The target is a DUF306 domain-containing protein from Leucobacter. Its site is a set of strands and adjoining loops, rich in acidic residues, with a hydrophobic patch alongside. The binder is a 124-residue nanobody. Every structure and binding outcome here is computed, not measured.

Target sequence: MDAAEDARDDAAETTIASEVVGTWKAEEAGDVAAELTFESGGALSGSDGCNTLTGRWEADETRIEFDDVAITQKECIGIEPWLGRLDEATLSGDTLTIFDEAETQIGTLHRS

Starting nanobody: EVQLVESGGGVVQPGRSLRLSCAASGFIFFFRSMHWVRQAPGKGLEWIGYIRRGGETDYNPSLKSLVTISRDDSTNTLYLQMNSLRAEDTAIYYCAKRSSVRPIGESPFNFAYWGKGTLVTVSS

This is the structural model for those sequences.
Amino acid sequence: MDAAEDARDDAAETTIASEVVGTWKAEEAGDVAAELTFESGGALSGSDGCNTLTGRWEADETRIEFDDVAITQKECIGIEPWLGRLDEATLSGDTLTIFDEAETQIGTLHRS
Amino acid sequence: EVQLVESGGGVVQPGRSLRLSCAASGFIFFFRSMHWVRQAPGKGLEWIGYIRRGGETDYNPSLKSLVTISRDDSTNTLYLQMNSLRAEDTAIYYCAKRSSVRPIGESPFNFAYWGKGTLVTVSS
């Protein structure tokens, strides 16, 4: 009982913000080499496999919001990057699901 | 469709206060940082400040002592409180919203969505 309550208290103190800190990468071989790194202070960096992203993130109990994200503009011959359309994300276990501004899922990343 | 509608403008005397409103629809207001921008007659755009989800604000340093931005997420409304108004504060005031991702080198005033604006005239 106390261990379960302590685990719930630890889980309640553990937010999406604490769980998302770290590096997340696209899973499939042969796919675009997308990745994001979340820092505990709210800084965001990454790559869509072609261009680099830098910006900020924040989260509540259900969603991660990306803000003020700058992206470079190299020509991406032979690939179709998707991470540059990011707007929001959700976290479930070791899967980070990325959505665009239309609330359409555009891809997933996994804890690295 | 994202819509932003400002209201509360009008003619005021110098030294008075005024609160502007921006009614937002067509997106999840709670999740978004919102901005105020103004344009005086014959002048360029001037960024006033923003407010993030949860209420954190940041302001143009030249205006920081004169303005306060707030939000009411239950009514999807953004506010701009202006105090000690001066003739130079005469401008059209806009609320605005950015896209999450912007190419490096894009204008800081390239907001994806703008309101129609509300005119504030400070008449001495």
């Amino acid at each position: 009982m106390d261990a379960a309550e302590d685990a719930r208290d630890d889980a309640a103190e553990t937010t999406i913000a604490s769980e998302v800190v770290g590096t997340w990468k696209a899973e499939e071989a042969g796919d675009v080499a997308a990745e994001l790194t979340f820092e505990s202070g709210g800084a965001l960096s990454g790559s869509d496999g072609c261009n680099t992203l830098t910006g900020r993130w924040e989260a509540d109990e259900t969603r991660i919001e990306f803000d003020d994200v700058a992206i470079t503009q190299k020509e991406c011959i032979g690939i179709e990057p998707w991470l540059g359309r990011l707007d929001e994300a959700t976290l479930s276990g070791d899967t980070l699901t990325i959505f665009d501004e239309a609330e359409t899922q555009i891809g997933t990343l996994h804890r690295s | 469709e994202v819509q932003l509608v400002e209201s509360g403008g009008g003619v005021v005397q110098p030294g008075r206060s005024l609160r502007l409103s921006c009614a937002a629809s067509g997106f999840i207001f709670f999740f978004r940082s919102m901005h105020w921008v103004r344009q005086a007659p014959g002048k360029g755009l001037e960024w006033i400040g923003y407010i993030r989800r949860g209420g954190e604000t940041d302001y143009n340093p030249s205006l920081k002592s004169l303005v306060t931005i707030s939000r009411d997420d239950s009514t999807n409304t953004l506010y701009l409180q202006m105090n000690s108004l001066r003739a130079e504060d005469t401008a059209i005031y806009y609320c605005a919203k950015r896209s999450s991702v912007r190419p490096i080198g894009e204008s800081p005033f390239n907001f994806a969505y703008w309101g129609k604006g509300t005119l504030v005239t400070v008449s001495s």

Numbering runs sequentially along each chain, not by an antibody scheme. At the start, the binder's CDR1 meets target E65 and D87, and CDR2 touches target E58. CDR3 pairs its backbone with target V69 and I71 and reaches target E101.

After F31→L, the binder is predicted to match the start in affinity. This CDR1 phenylalanine rests against target E65; leucine keeps that contact and adds target D60. An aliphatic side chain apparently serves as well as the ring. The replacement is not carried forward.

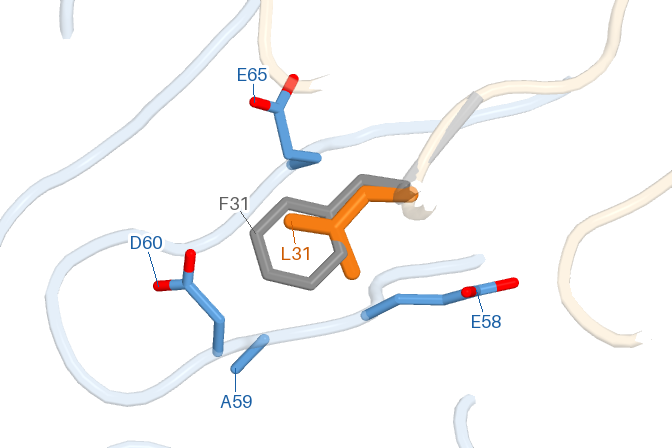
F31→L with the old binder laid onto the new pose, showing the old side chain in gray, the new one in orange, and target E58, A59, D60 and E65 in blue. These views use one predicted model apiece and draw its polar contacts as dashes; some don't hold up in repeat predictions, and the text doesn't count them.

Predicted affinity for the F31→W variant stays about the same. The larger ring still lies on target E65 and extends to target R63 and E88, while binder R52 gains a salt bridge to target D68. The added contacts bring no evident benefit, and F31 stays.

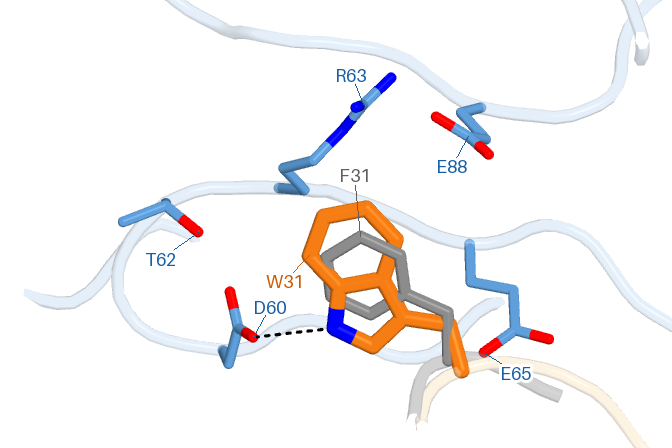
F31→W beside target D60, T62, R63, E65 and E88.

Modelled binding after R53→S is stronger. Both side chains at this CDR2 position touch target E58. Elsewhere, binder F31 now reaches target D60, the backbone of binder S33 hydrogen-bonds to target D67, and binder P103 meets target I71. The arginine forms no salt bridge despite its acidic neighbour, so removing its bulk may let the loops settle closer at little cost. This becomes the best design so far.

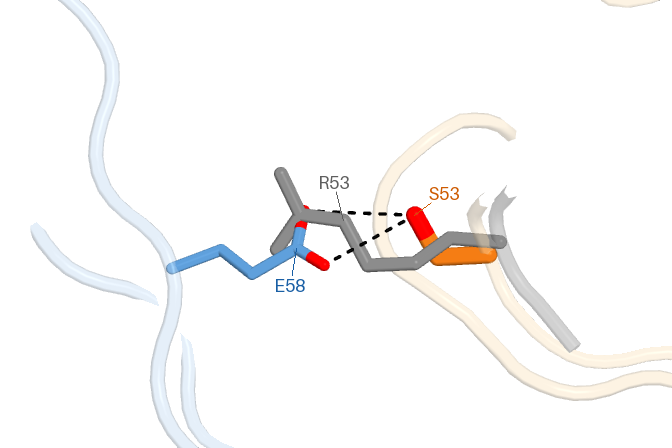
R53→S beside target E58, with the old binder laid onto the new pose.

Variant F31→D + Y113→F is predicted to be strongly affinity-lowering. Beforehand, binder F31 covers target E58, A59, D60 and E65, and Y113 in CDR3 hydrogen-bonds to target E101. The variant cannot be placed reliably on the target. Aspartate would bring negative charge to an acidic patch, and phenylalanine lacks the tyrosine hydroxyl, so either could be responsible. Neither is kept.

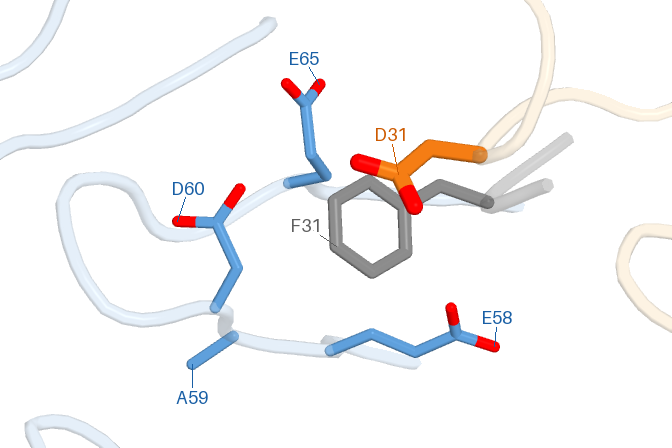
F31→D with target E58, A59, D60 and E65.

With I28→W + S33→Y, both in CDR1, the binder is expected to rank below the best design so far. Tryptophan keeps the isoleucine's contact with target R63 and adds target D60 and E65. Tyrosine only grazes target D67, which serine holds through backbone and side-chain hydrogen bonds, and binder P103 leaves target I71. The lost bonds may outweigh the added packing, though the two effects are not separated. Both replacements are dropped.

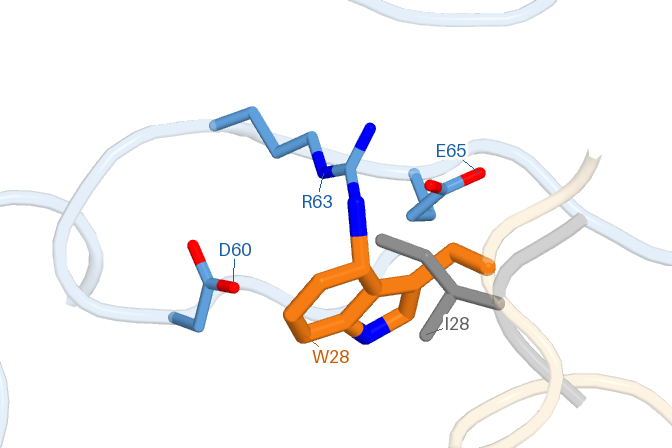
I28→W with target D60, R63 and E65.

After S100→R, the binder shows a large loss in predicted affinity. This CDR3 serine hydrogen-bonds to target D87 and the backbone of target F66, while its own backbone bonds to target V69 and E101. With arginine, no dependable complex emerges. A long side chain probably cannot fit this close network, even with acids nearby, so S100 stays.

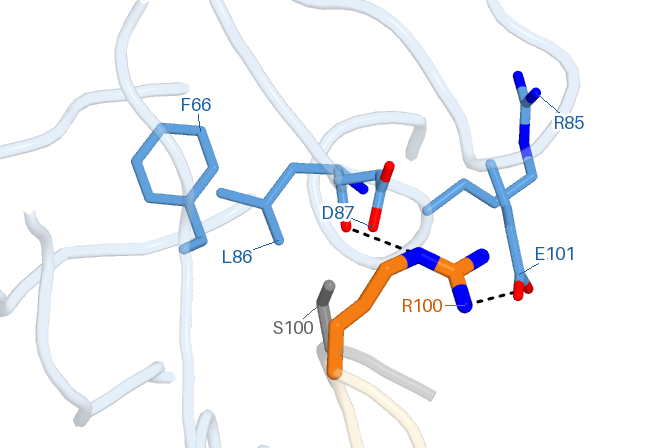
S100→R among target F66, R85, L86, D87 and E101.

Predicted affinity for the I28→K + V101→W variant goes down. Lysine still touches target R63, now a nearby like charge, and forms salt bridges with target E65 and E88. In CDR3, valine sits against target V69, I71, G84 and L86; tryptophan trades L86 for target R85 and hydrogen-bonds to the G84 backbone. Binder S100 gains a backbone bond to target D68 but loses its bonds to target F66 and E101, and binder P103 leaves target I71. The large ring may be displacing the loop. The pair is set aside.

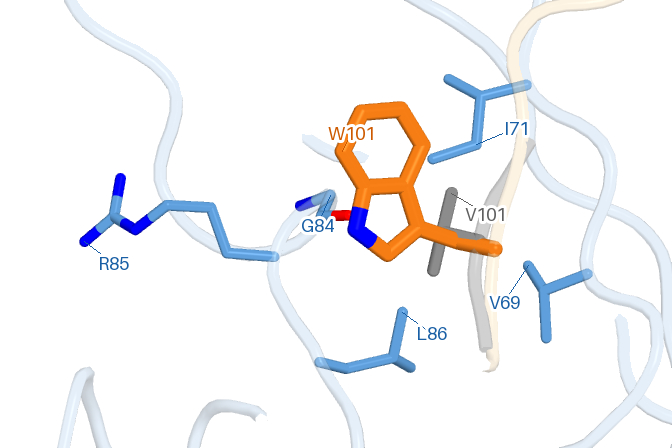
V101→W with target V69, I71, G84, R85 and L86.

Computed binding after V101→W alone is much weaker than for the best design so far. The valine's hydrophobic contacts give way to an uncertain placement of the whole binder, and V101 is retained. Tryptophan is thus harmful by itself, and the milder loss in the preceding variant suggests that K28 partly compensates, perhaps through its salt bridges.

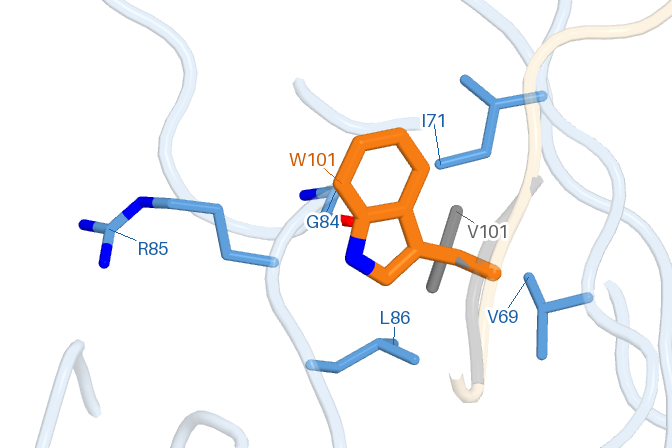
V101→W as a single replacement, with target V69, I71, G84, R85 and L86.

Variant V101→L is modelled as strongly affinity-lowering. Leucine touches the same target residues as valine: V69, I71, G84 and L86. Binder S100 and R102 gain bonds to target D68, and R102 meets target A70, while binder P103 loses target I71. These contacts do not explain so large a loss. The shorter, beta-branched shape of valine may matter, and it stays.

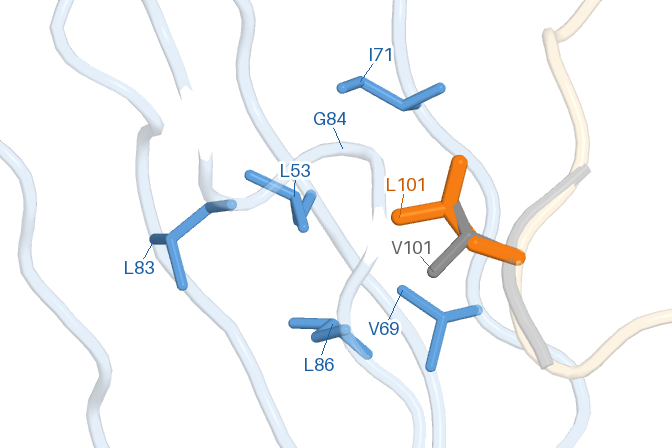
V101→L among target L53, V69, I71, L83, G84 and L86.

With R52→Q, the binder is predicted to rank far below the best design so far. This CDR2 arginine forms a salt bridge with target D68, and the glutamine variant has no trustworthy bound structure. Glutamine is shorter and neutral, which suggests that the charge pair is an important anchor. R52 is kept.

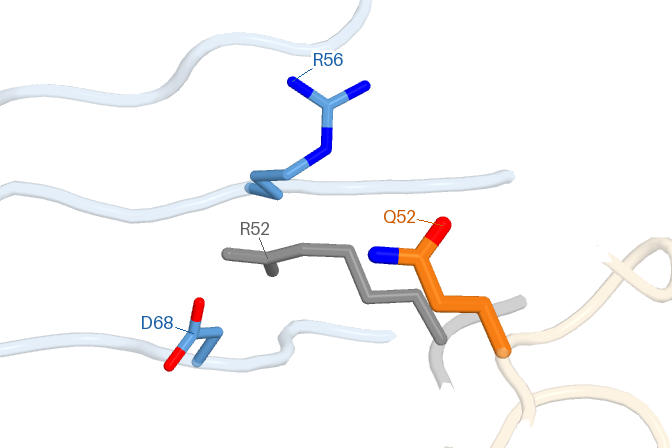
R52→Q near target R56 and D68.

After V101→D, the binder is expected to show a large loss in affinity. No reliable arrangement replaces the valine's packing on the hydrophobic patch. Burying a carboxylate against target V69, I71 and L86 would strip away its water without supplying a countercharge, a likely reason for the loss. The replacement is dropped.

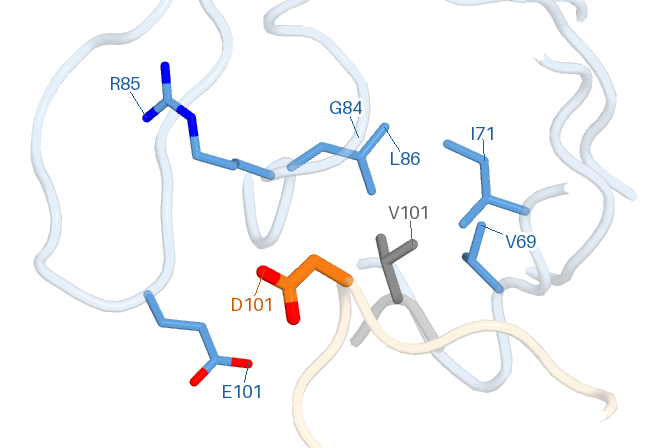
V101→D laid onto the earlier design's pose, with target V69, I71, G84, R85, L86 and E101.

Predicted affinity for the S100→F variant goes down sharply, and the binder's position becomes uncertain. Phenylalanine has no hydroxyl to offer target D87 or the backbone of target F66, and it needs far more room. As with arginine, the size and bonding of serine seem hard to replace, so it stays.

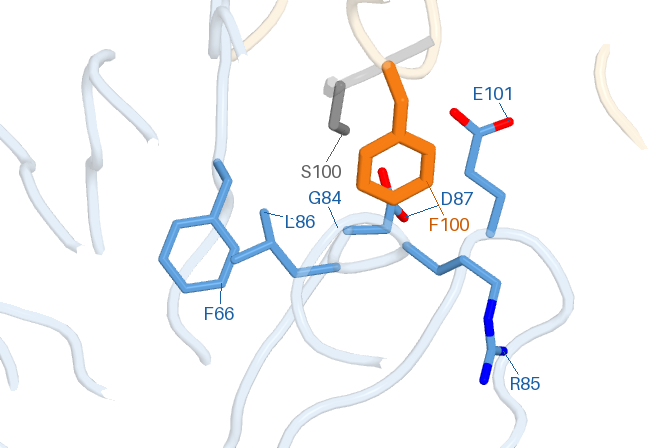
S100→F laid onto the earlier design's pose, with target F66, G84, R85, L86, D87 and E101.

Modelled binding after F30→R is stronger. This CDR1 phenylalanine has no lasting contact with the target, whereas arginine reaches target E13 and forms a salt bridge. Binder I28 also gains contact with target E65, and binder R32 with target D67. A long, positive side chain appears to put an idle position to use on this acidic surface. The best design so far now carries R30 and S53.

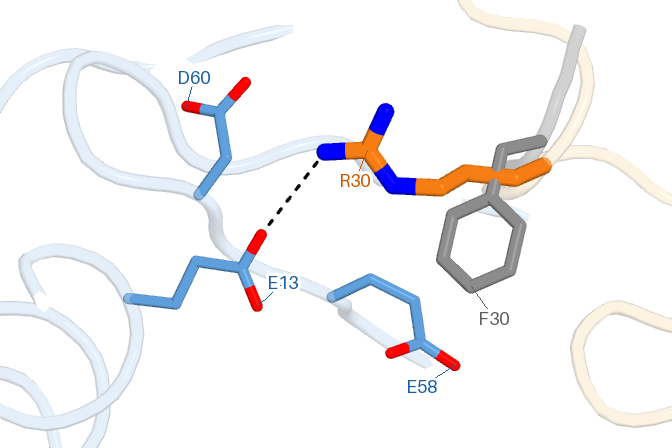
F30→R with target E13, E58 and D60.

Variant S100→F + P103→T is computed to be strongly affinity-lowering. Before the change, binder S100 holds its hydrogen-bond network and P103, further along CDR3, rests on target Q73. Afterward there is no credible docking. S100→F alone causes a large loss in the earlier design and could suffice here, so little can be said about threonine. Neither is carried forward.

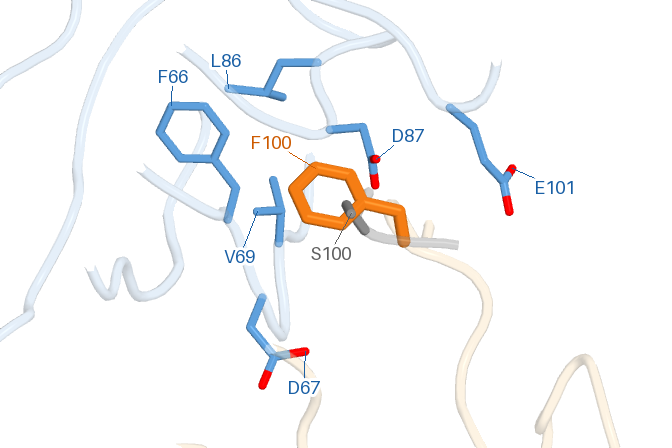
S100→F with target F66, D67, V69, L86, D87 and E101.

With F31→Y, the binder is expected to rank below the best design so far. Tyrosine keeps the ring's contacts with target E58, A59, D60 and E65 and adds a hydrogen bond to the A59 backbone. The contacts do not account for the decline, though the new bond may fail to repay the cost of taking a hydroxyl out of water. F31 stays.

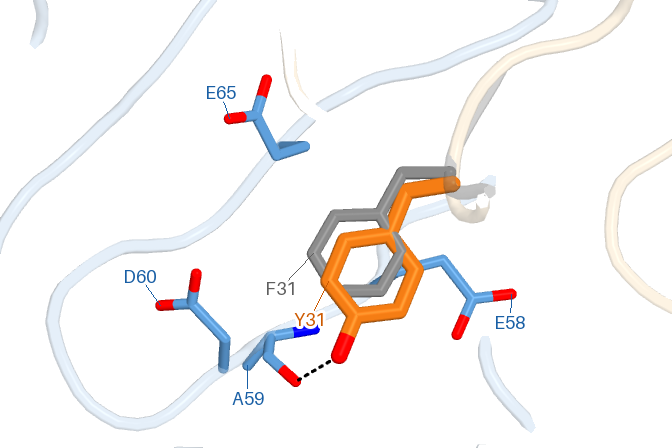
F31→Y beside target E58, A59, D60 and E65.

After R32→H, the binder shows a large loss in computed affinity. This CDR1 arginine forms salt bridges with target E65 and D87, hydrogen-bonds to the backbone of target F66, and lies against target D67. Histidine makes only a hydrogen bond to E65. Being shorter and mostly uncharged, it presumably cannot span the acids, and R32 is retained.

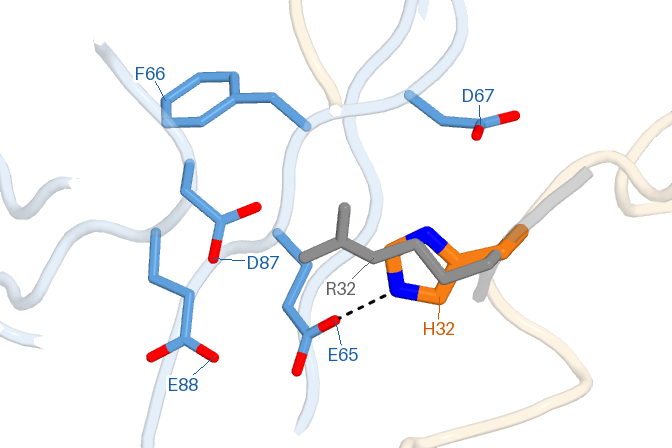
R32→H with target E65, F66, D67, D87 and E88.

Predicted affinity for the I28→T + R102→Q variant goes up by a wide margin. In CDR1, threonine turns a packing contact with target E65 into a hydrogen bond. In CDR3, glutamine preserves the arginine's backbone pairing with target V69 and I71. Binder R32 adds packing against target E65, and binder S33 gains a hydrogen bond to target D68. A hydroxyl plausibly suits the E65 carboxylate better than a hydrocarbon does, but neither replacement is tested alone, so the gain belongs to the pair. Both enter the best design so far.

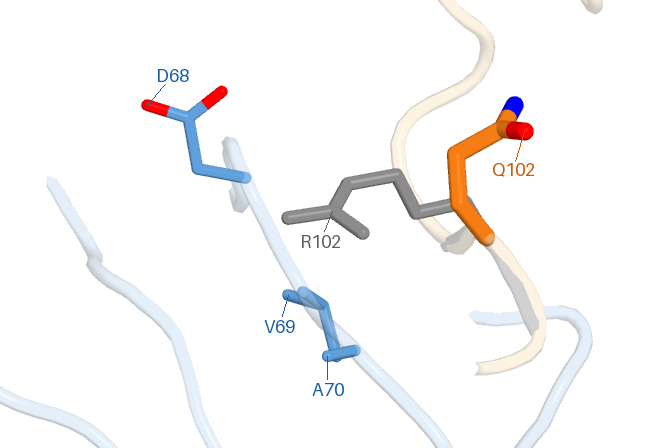
R102→Q beside target D68, V69 and A70.

Computed binding after V101→H is weaker. Histidine keeps contact with target V69, I71 and L86, adds target R85, and exchanges packing on target G84 for a hydrogen bond to its backbone. Binder S100 gains a backbone bond to target D68, but binder P103 loses target I71 and binder Y113 loses its bond to target E101. A larger, polar ring seems to disturb the seating of CDR3, so valine stays.

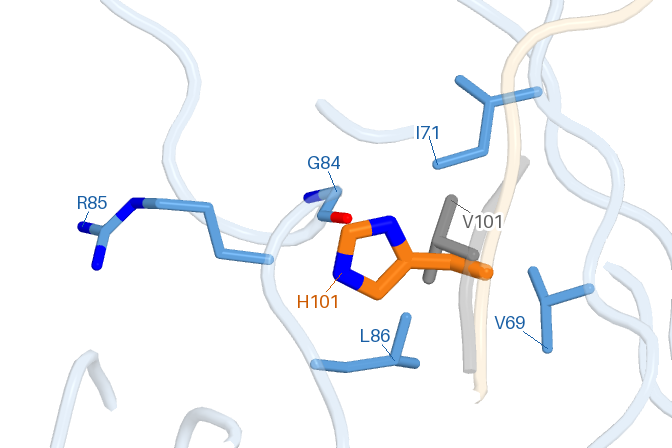
V101→H among target V69, I71, G84, R85 and L86.

Variant S53→K + S100→Y is predicted to be strongly affinity-lowering. It removes the CDR2 serine that now hydrogen-bonds to target E58 and the CDR3 serine bonded to target F66 and D87, and it yields no reliable complex. The other bulky replacements at binder position 100 make tyrosine a likely cause, but lysine may contribute. Both are dropped.

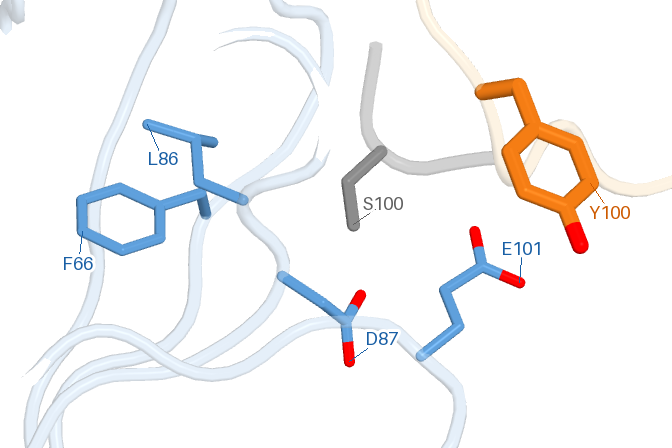
S100→Y laid onto the earlier design's pose, with target F66, L86, D87 and E101.

The best design overall carries I28→T + F30→R + R53→S + R102→Q. It is predicted to bind far better than the start, and its interface is modelled with confidence.

Final nanobody: EVQLVESGGGVVQPGRSLRLSCAASGFTFRFRSMHWVRQAPGKGLEWIGYIRSGGETDYNPSLKSLVTISRDDSTNTLYLQMNSLRAEDTAIYYCAKRSSVQPIGESPFNFAYWGKGTLVTVSS

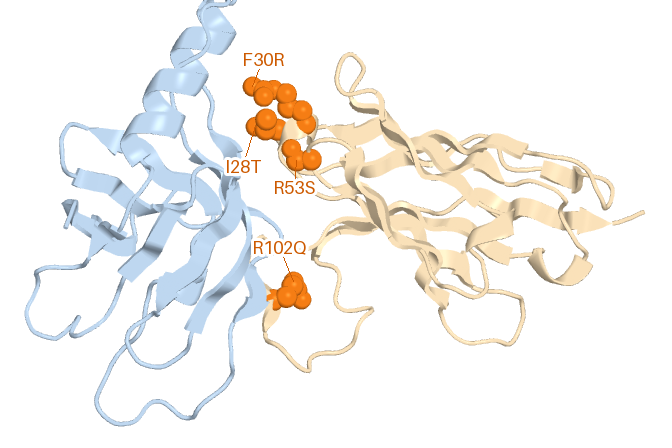
The whole final complex, with the target in pale blue, the binder in pale orange, and side chains that differ from the start as orange spheres.

The predictions favor a binder whose CDR3 backbone, at positions 100, 102 and 104, pairs with the target strand at V69 and I71. Within that loop they favor serine at 100, small and able to bond to target F66 and D87, and compact valine at 101 on the hydrophobic patch. Binder P103 and I104 extend the packing, while S99 and Y113 offer hydroxyls to target E101.

On the acidic surface, the predictions favor arginine where it forms a salt bridge: binder R32 with target E65 and D87, binder R52 with target D68, and binder R30, although its bridge to target E13 is not among the final contacts. Small hydroxyl side chains suit binder positions 33 and 53, and T28 is favored together with Q102. Position 31 accepts phenylalanine, leucine or tryptophan, but fares worse with tyrosine. The changes to avoid are bulk at 100, larger or charged side chains at 101, and loss of the arginine at 32 or 52.